# Remodelling an antibody against an anti-sigma factor antagonist

A tryptophan, held between the antibody's heavy and light chains, was the most distinctive residue of this site. The target was an anti-sigma factor antagonist from Nitrospirota, or possibly one domain of it, and its helices also offered several basic side chains and a hydrophobic patch.

Target sequence: MVDVVVRSVKGATVVDLHGRLDYRARWQLKAVINQCCLTEPEHLIVNLEDVTFIDSAGLGFLVLAYLRFTGLKRRMTWIQPKGAMATVFDDLRLRELVPIFTTEQEALAIV

Starting antibody Fv: VH: QVQLQQSGAELMKPGASVKISCKATGYSFTENPFAWVKQRPGHGLEWIGEILTFFGITNYNEKFKGKATFTADTSSNTAYMQLSSLTSEDSAVYYCAREEGLDPAFFYWGQGTTLTVSS VL: DIQMTQTTSSLSASLGDRVTISCRASQDIYNALNWYQQKPDGTVKLLIYYTSNLNSGVPSRFSGSGSGTDYSLTISNLEQEDIATYFCQQDFDVPPTFGGGTKLEIK

Predicted structure:
């Protein structure tokens, strides 16, 4: 399961995810993204720092969420997981699609 | 309105391979995955897996790893499933299906493709 | 894998009857339960998603209920077009799994 915390920071909405991003997490992730699609923040940050596991189903849902939110002509960026999980996000195709940062400060600094 | 059109029935010999297509047409709000479902008499419905066509991200039911391979052509909005090393156990009706938005349920179904494997 | 059980494989009823089809999960699926109708010609359509939400275009005589491990589909005022096989399906965990189906026939 995944725990989700939503907060506002300097004109961005930050979604903090904690725990496992697998098939089971898709309901919570869907609910959060649907709510964000209704409020349409200019910048949505998906914070993966405390994600401890992700599989192909979890990654697929993150990509689907990215495509849906950016289809609203709004920006989404990710903050990569800490530690060993960060290597999942080294994929060049993924980094070409989604702006992925190491820290929240970096994500908030973009123009 | 999303519509899913599958390729026609196939009659195959054991050991062969077959490729089934699923073309999506019509109005769509998102790039939802194509899912594949097997139906044999007496065995009900089994989810084989799915492909998110934008990146070719696949998720296979462990039971079908090595049997099924998914590919896609995003320019034609068509998904493909290849079944290899066919046996009589592969004789079934195969459906493709899609979700709507981020809702996990299968809102759209193809008409089914009948595969018969006989010697 | 989460096993989905429909203990009634075949059911006969009369036009106008109220019919209830049961589905049981091998563990809690937190209402992530869908119902599909498969007509004799093989056509499949979604009736109910997330336990009780009626899909667009589905007649209001269909309804769904349940929680935890126990779920049901109810058809009020049975009609001839309701001849079909009904499948429940969980989408809480991978692989999503289906019940064995309940074939409904009209006497």
């Amino acid at each position: 399961m995944v725990d989700v915390v939503v907060r506002s920071v300097k004109g961005a909405t930050v979604v903090d995810l904690h725990g496992r991003l697998d098939y089971r997490a898709r309901w919570q992730l869907k609910a959060v993204i649907n709510q964000c699609c209704l409020t349409e923040p200019e910048h949505l940050i998906v914070n993966l720092e405390d994600v401890t596991f992700i599989d192909s189903a979890g990654l697929g849902f993150l990509v689907l969420a990215y495509l849906r939110f950016t289809g609203l002509k709004r920006r989404m960026t990710w903050i990569q997981p800490k530690g060993a999980m960060a290597t999942v996000f080294d994929d060049l195709r993924l980094r070409e699609l989604v702006p992925i940062f190491t820290t929240e400060q970096e994500a908030l600094a973009i123009v | 309105q999303v519509q899913l059109q599958q390729s026609g029935a196939e009659l195959m010999k054991p050991g062969a391979s077959v490729k089934i297509s699923c073309k999506a047409t019509g109005y769509s709000f998102t790039e939802n995955p194509f899912a594949w479902v097997k139906q044999r008499p007496g065995h009900g419905l089994e989810w084989i897996g799915e492909i998110l066509t934008f990146f070719g991200i696949t998720n296979y039911n462990e039971k079908f790893k090595g049997k099924a391979t998914f590919t896609a052509d995003t320019s034609s909005n068509t998904a493909y499933m290849q079944l290899s090393s066919l046996t009589s156990e592969d004789s079934a009706v195969y459906y493709c299906a899609r979700e709507e938005g981020l809702d996990p349920a299968f809102f759209y179904w193809g008409q089914g493709t009948t595969l018969t494997v006989s010697s | 894998d989460i096993q989905m059980t429909q203990t009634t494989s075949s059911l006969s009823a009369s036009l106008g009857d109220r019919v209830t089809i049961s589905c049981r999960a091998s563990q809690d699926i937190y209402n992530a339960l869908n119902w599909y109708q498969q007509k004799p010609d093989g056509t499949v359509k979604l009736l109910i998603y997330y336990t009780s939400n009626l899909n667009s275009g589905v007649p209001s005589r269909f309804s769904g209920s349940g929680s935890g491990t126990d779920y049901s589909l109810t058809i009020s005022n049975l009609e001839q077009e309701d001849i079909a096989t009904y499948f429940c399906q969980q989408d809480f965990d991978v692989p999503p799994t289906f019940g064995g189906g309940t074939k409904l026939e009209i006497k």

All structures and outcomes here were predicted by computation, and none was checked by experiment. Antibody residues carry H: for heavy or L: for light, and target residues have no prefix. Numbering is sequential along each chain and follows no antibody scheme. Each variant was built on the incumbent, the best design so far, and compared with it.

## 1. H:N59Y and H:L102H

H:Asn59 grazed Tyr23, Ser56 and Ala57, while H:Leu102 in CDR-H3 nestled among Lys30, Ile33, Leu64 and Arg68. The pair was predicted to be deleterious and was dropped. The tyrosine leaned on Tyr23 and the histidine hydrogen-bonded to Arg68, but contact with Leu64 faded, as did the H:Asp103 salt bridge to Lys30. A polar ring may have suited this largely aliphatic surface poorly.

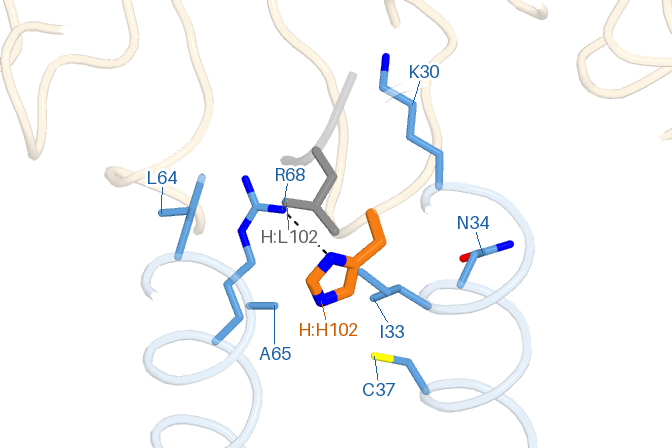
H:L102H, with the old side chain gray, the new one orange, and target residues including Ile33, Leu64 and Arg68 blue. Each close-up shows one of several predicted models, with close polar atoms joined by dashes; the text follows the consensus of the predictions, so the two can differ.

## 2. H:P33Y and H:F55L

H:Pro33 in CDR-H1 scarcely reached Leu64, and H:Phe55 in CDR-H2 lay against Val63, Arg93, Leu94 and Leu97. Predicted affinity increased, and this variant became the incumbent. H:Tyr33 covered Gly60 and Leu64 and hydrogen-bonded to the Phe61 backbone. H:Leu55 retained Val63 and Arg93, and H:Glu50 gained a salt bridge to Arg26. The tyrosine plausibly filled space over the glycine, though neither mutation was tried alone.

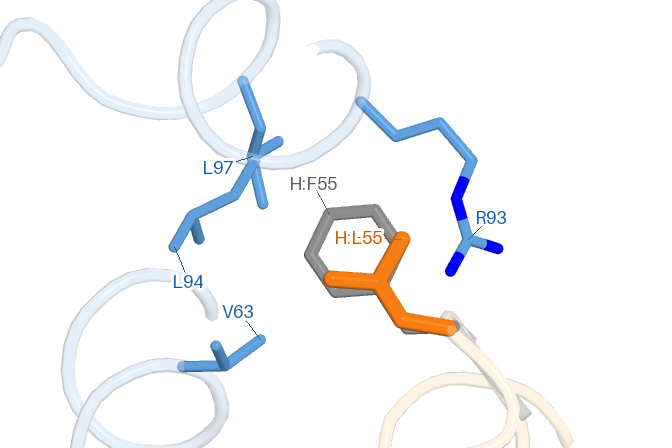
H:F55L beside target Val63, Arg93, Leu94 and Leu97.

## 3. H:F54Y and H:T58R

In CDR-H2, H:Phe54 rested on Leu67 and Leu97, and H:Thr58 made a backbone hydrogen bond to Ser56. The mutations were predicted to be neutral, so the incumbent stayed. H:Arg58 preserved the bond, as a main-chain interaction would allow. H:Tyr54 let go of both leucines, and the contacts did not explain why that carried no evident cost.

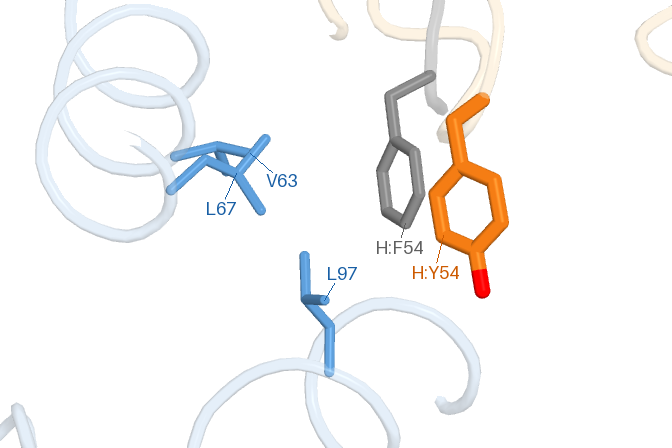
H:F54Y with target Val63, Leu67 and Leu97.

## 4. H:E50K, H:I57V and L:D91R

H:Glu50 paired with Arg26, H:Ile57 lay across Ser56, Leu59 and Gly60, and L:Asp91 brushed Tyr23 and Trp27. This variant was a far poorer predicted binder and was discarded. It could not be placed reliably on the target. Turning two acids into bases near Arg26 probably introduced repulsion, although the shorter valine could also have contributed.

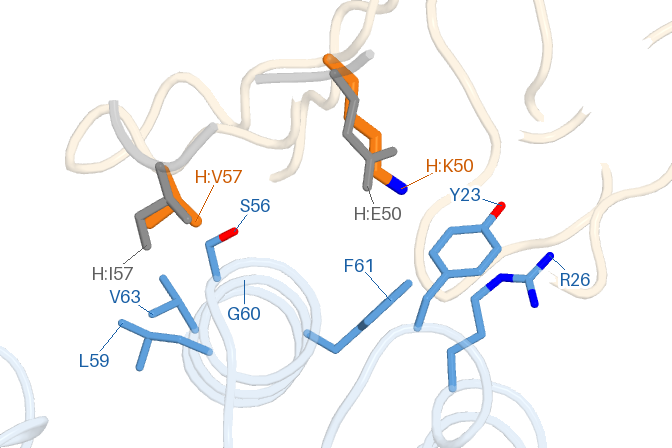
H:I57V and H:E50K with target residues including Arg26, Ser56, Leu59 and Gly60.

## 5. H:L52H

H:Leu52 in CDR-H2 sat over Gly60 and Val63. Predicted affinity was essentially unchanged, and leucine was retained. Histidine held only Gly60, and H:Glu31 lost its contacts with Leu67 and Arg68, but H:Phe54 picked up Val63 and H:Phe29 reached Arg68. These gains and losses may have cancelled.

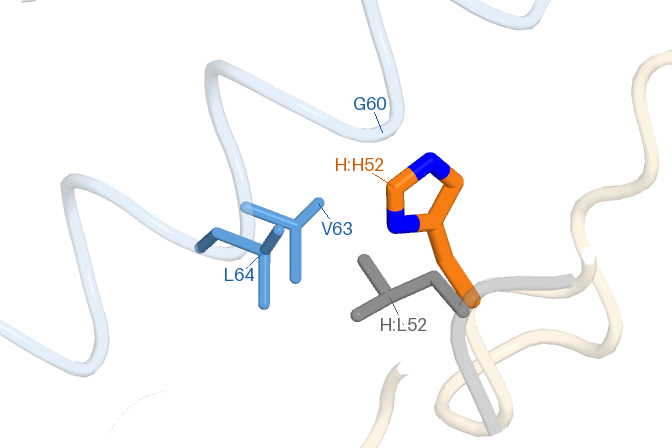
H:L52H beside target Gly60, Val63 and Leu64.

## 6. H:L102F, L:F92H and L:D93G

H:Leu102 occupied a pocket lined by Lys30, Ile33, Phe61, Leu64, Ala65 and Arg68. In CDR-L3, L:Phe92 touched Met1 and Arg24, and L:Asp93 formed a salt bridge with Arg24. The combination was expected to hurt and was not kept. H:Phe102 reached the same pocket residues, but both light-chain positions released Arg24, making that loss the more visible explanation.

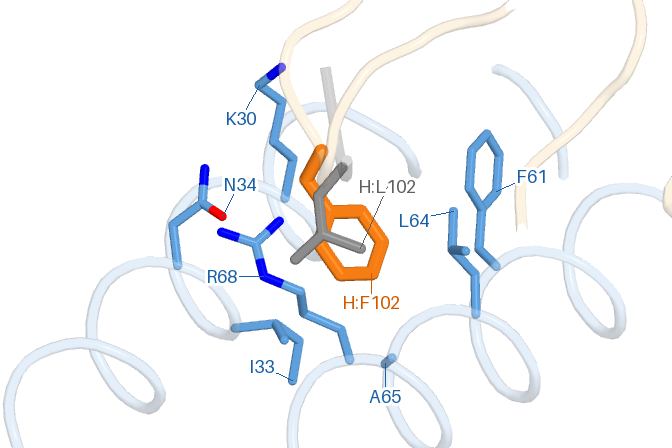
H:L102F among target residues including Ile33, Phe61, Leu64 and Arg68.

## 7. H:L55Y

H:Leu55 contacted Val63 and Arg93, with a backbone hydrogen bond to the latter. The mutation was predicted to be neutral, leaving the incumbent in place. Tyrosine kept Val63 and the hydrogen bond while trading packing against Arg93 for Leu97. The position seemed to accommodate either an aliphatic or an aromatic side chain.

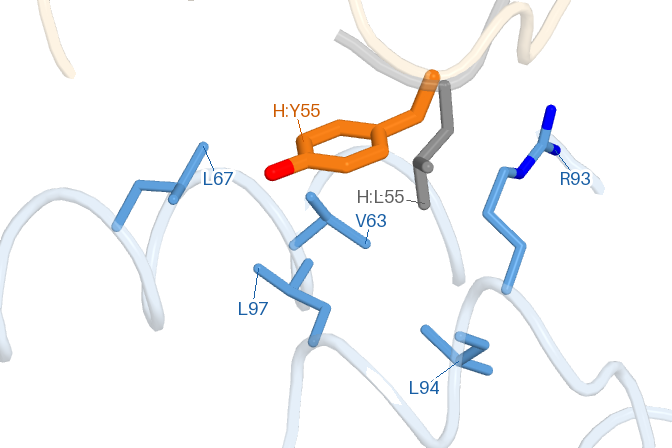
H:L55Y with target Val63, Leu67, Arg93, Leu94 and Leu97.

## 8. H:L52S

Serine replaced the leucine covering Gly60 and Val63. Predicted affinity decreased, and the mutation was dropped. H:Ser52 made no lasting contact, and the backbone hydrogen bond between H:Glu31 and Arg68 disappeared. The tolerated histidine had also lost that bond, so too little bulk against the helix was the likelier cause.

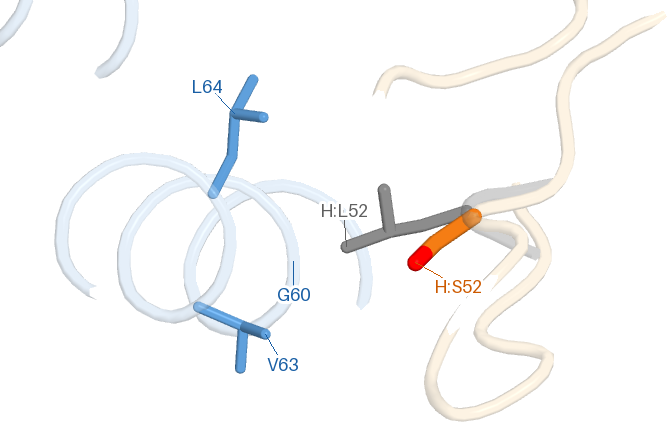
H:L52S beside target Gly60, Val63 and Leu64.

## 9. H:E31R, H:L102Y and L:F92P

H:Glu31 in CDR-H1 touched Leu67 and made its backbone bond with Arg68, H:Leu102 filled its pocket, and L:Phe92 met Met1 and Arg24. The set was predicted to be strongly deleterious and was rejected. No dependable binding geometry emerged. Positive charge near Arg68, a large polar ring in the pocket and a proline constraining CDR-L3 were all possible causes.

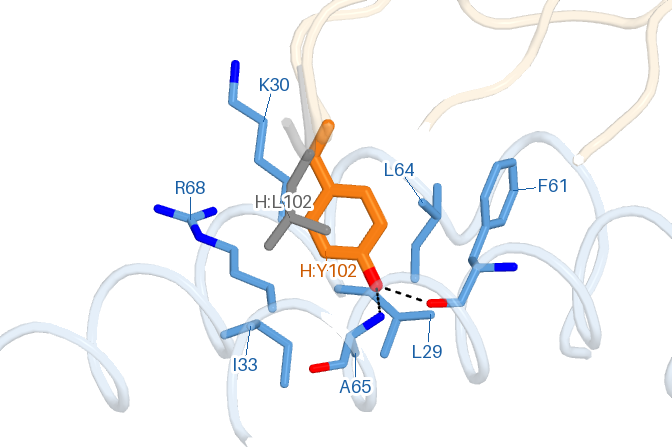
H:L102Y among target residues including Lys30, Ile33, Phe61 and Leu64.

## 10. H:L52E and L:F92M

H:Leu52 lay on Gly60 and Val63, and L:Phe92 on Met1 and Arg24. The result was a poorer predicted binder, and the incumbent stood. Glutamate contacted Val63 and Leu64, methionine kept only Arg24, and H:Glu31 disengaged from Leu67 and Arg68. Placing a carboxylate against hydrophobic residues was probably costly, though its effect could not be separated from the methionine's.

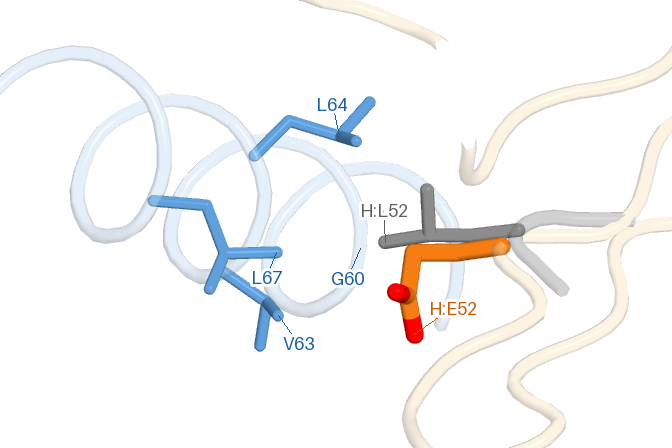
H:L52E with target Gly60, Val63, Leu64 and Leu67.

## 11. H:L102W and L:F92E

These mutations replaced the leucine between Ile33 and Leu64 and the phenylalanine against Met1 and Arg24. Predicted affinity fell, and neither was carried forward. Tryptophan retained the pocket contacts except Phe61, while glutamate only skimmed Tyr23 and Arg24. A new salt bridge from L:Asp91 to Arg26 apparently did not make up for the lost packing.

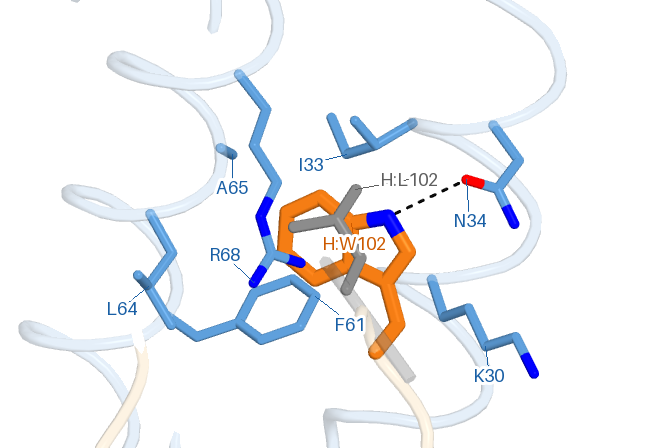
H:L102W among target residues including Ile33, Phe61, Leu64 and Arg68.

## 12. H:T53P

H:Thr53 in CDR-H2 had no persistent contact with the target. The mutation was predicted to be beneficial and joined the incumbent. Proline also stayed clear of the target, but neighbouring H:Phe54 gained Val63 as H:Leu55 lost it, and the hydrogen bonds from H:Glu31 and H:Tyr33 disappeared. Contacts alone did not explain the gain. Proline may have steadied the loop in a favourable shape.

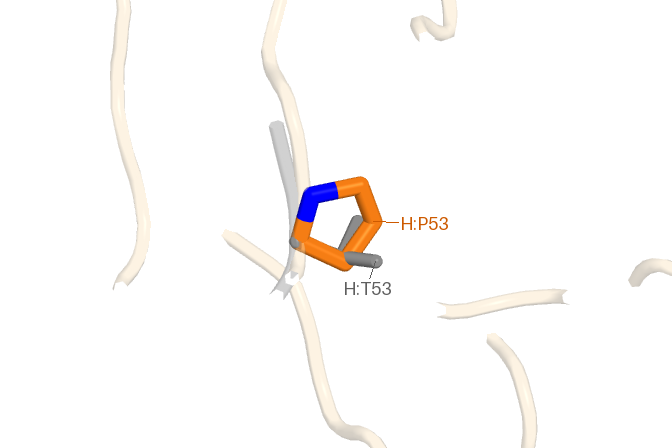
H:T53P, with no target residue near enough to be drawn.

## 13. H:F54L, H:L55Y and L:F92L

H:Phe54 now spanned Val63, Leu67 and Leu97, H:Leu55 leaned on Arg93, and L:Phe92 still touched Met1 and Arg24. This variant was predicted to be deleterious and was set aside. H:Tyr55 spread onto Val63, Leu94 and Leu97, but H:Leu54 hardly reached the hydrophobic patch and L:Leu92 lost Met1. Removing one or both phenylalanine rings probably outweighed the tyrosine's added contacts.

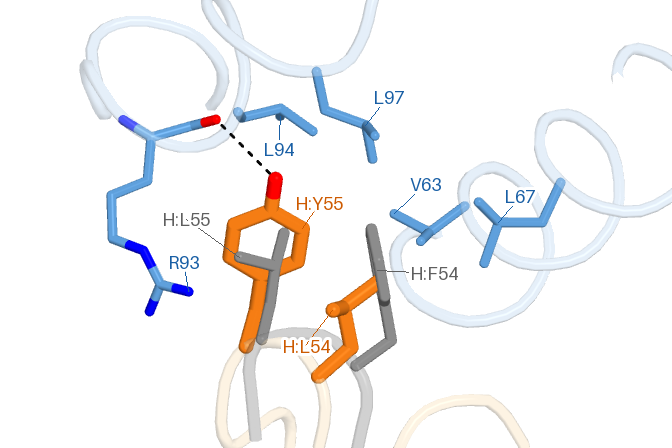
H:L55Y and H:F54L with target Val63, Leu67, Arg93, Leu94 and Leu97.

## 14. H:F54M, H:L55D and L:F92Q

The same positions changed: H:Phe54 on the hydrophobic patch, H:Leu55 on Arg93, and L:Phe92 on Met1 and Arg24. Predicted affinity decreased sharply, so the incumbent remained. The modelled complex was too uncertain for contacts to be read. Losing both rings and putting an acid beside the patch may have weakened the packing of both chains at once.

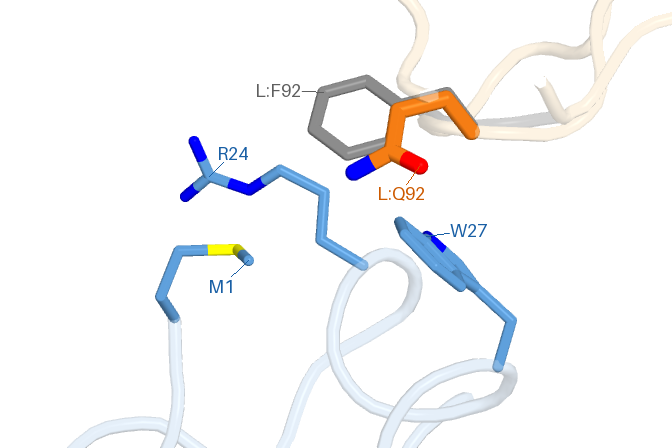
L:F92Q, laid onto the incumbent's pose, with target Met1, Arg24 and Trp27.

## 15. H:Y33I and L:V94Y

H:Tyr33 covered Gly60 and Leu64, and L:Val94 in CDR-L3 touched Tyr23. The pair was expected to hurt and was dropped. H:Ile33 kept Leu64 but lost Gly60, while L:Tyr94 remained on Tyr23. Isoleucine's shorter reach was a plausible cause, though extra bulk at L:94 could not be excluded.

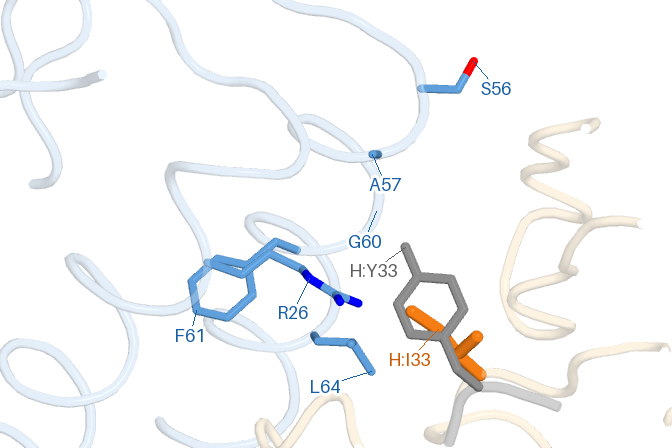
H:Y33I with target residues including Arg26, Gly60, Phe61 and Leu64.

## 16. H:E99Q, L:D91V and L:V94S

H:Glu99 in CDR-H3 formed a salt bridge with Arg26, L:Asp91 only grazed Tyr23, and L:Val94 rested against that tyrosine. The variant was a better predicted binder and became the incumbent. L:Val91 settled against Trp27 and made a backbone hydrogen bond with it, L:Ser94 kept Tyr23, and H:Gln99 gave up the salt bridge. With H:Glu50 still paired to Arg26, shedding two acids may have eased burial of the interface while improving packing on the tryptophan. No single mutation could be credited.

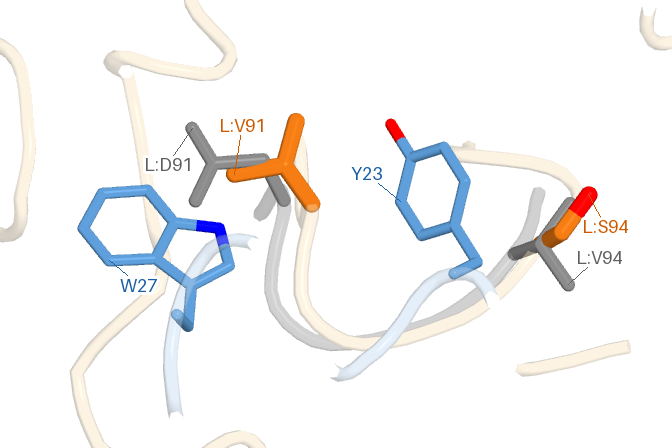
L:D91V and L:V94S beside target Tyr23 and Trp27.

## The resulting design and the target's preferences

Variant 16 was the best overall and a far better predicted binder than the starting antibody. It carried H:P33Y, H:T53P, H:F55L, H:E99Q, L:D91V and L:V94S.

Final sequence: VH: QVQLQQSGAELMKPGASVKISCKATGYSFTENYFAWVKQRPGHGLEWIGEILPFLGITNYNEKFKGKATFTADTSSNTAYMQLSSLTSEDSAVYYCARQEGLDPAFFYWGQGTTLTVSS VL: DIQMTQTTSSLSASLGDRVTISCRASQDIYNALNWYQQKPDGTVKLLIYYTSNLNSGVPSRFSGSGSGTDYSLTISNLEQEDIATYFCQQVFDSPPTFGGGTKLEIK

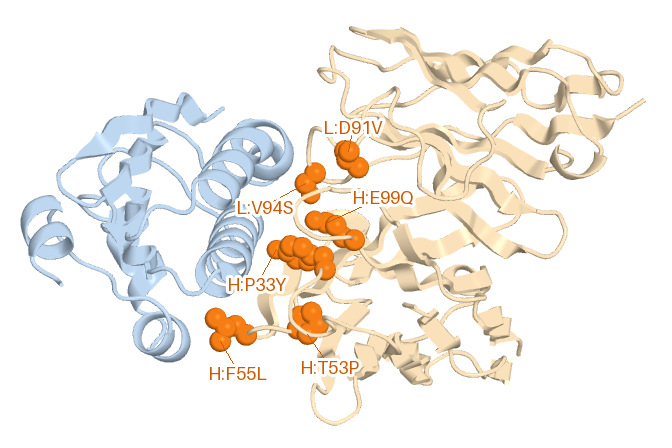
The whole final complex, with the target pale blue, the binder pale orange and the side chains that differ from the start as orange spheres.

The predictions favoured broad hydrophobic cover of the helix bearing Gly60, Val63, Leu64 and Leu67. That meant aromatic rings at H:33 and H:54, isoleucine at H:57, and a reasonably bulky, uncharged residue at H:52, supported by proline at H:53. H:55 accepted leucine or tyrosine. Leucine remained the choice for the H:102 pocket, since every variant with a ring there fared worse, although each carried other mutations too.

Around Trp27, the favoured design used H:Pro104, L:Ala32, L:Tyr50 and L:Val91 for packing. It matched the basic residues with specific acids, H:Glu50 to Arg26, H:Asp103 to Lys30 and L:Asp93 to Arg24, with L:Phe92 also lying against Arg24. Further acids at H:99 and L:91 appeared dispensable.

The predictions argued directly against shrinking H:52 to serine. Less directly, because the mutations came in groups, they disfavoured positive charge near the target's arginines, acids against the hydrophobic patch, and giving up phenylalanine at L:92 or the aromatic ring at H:54.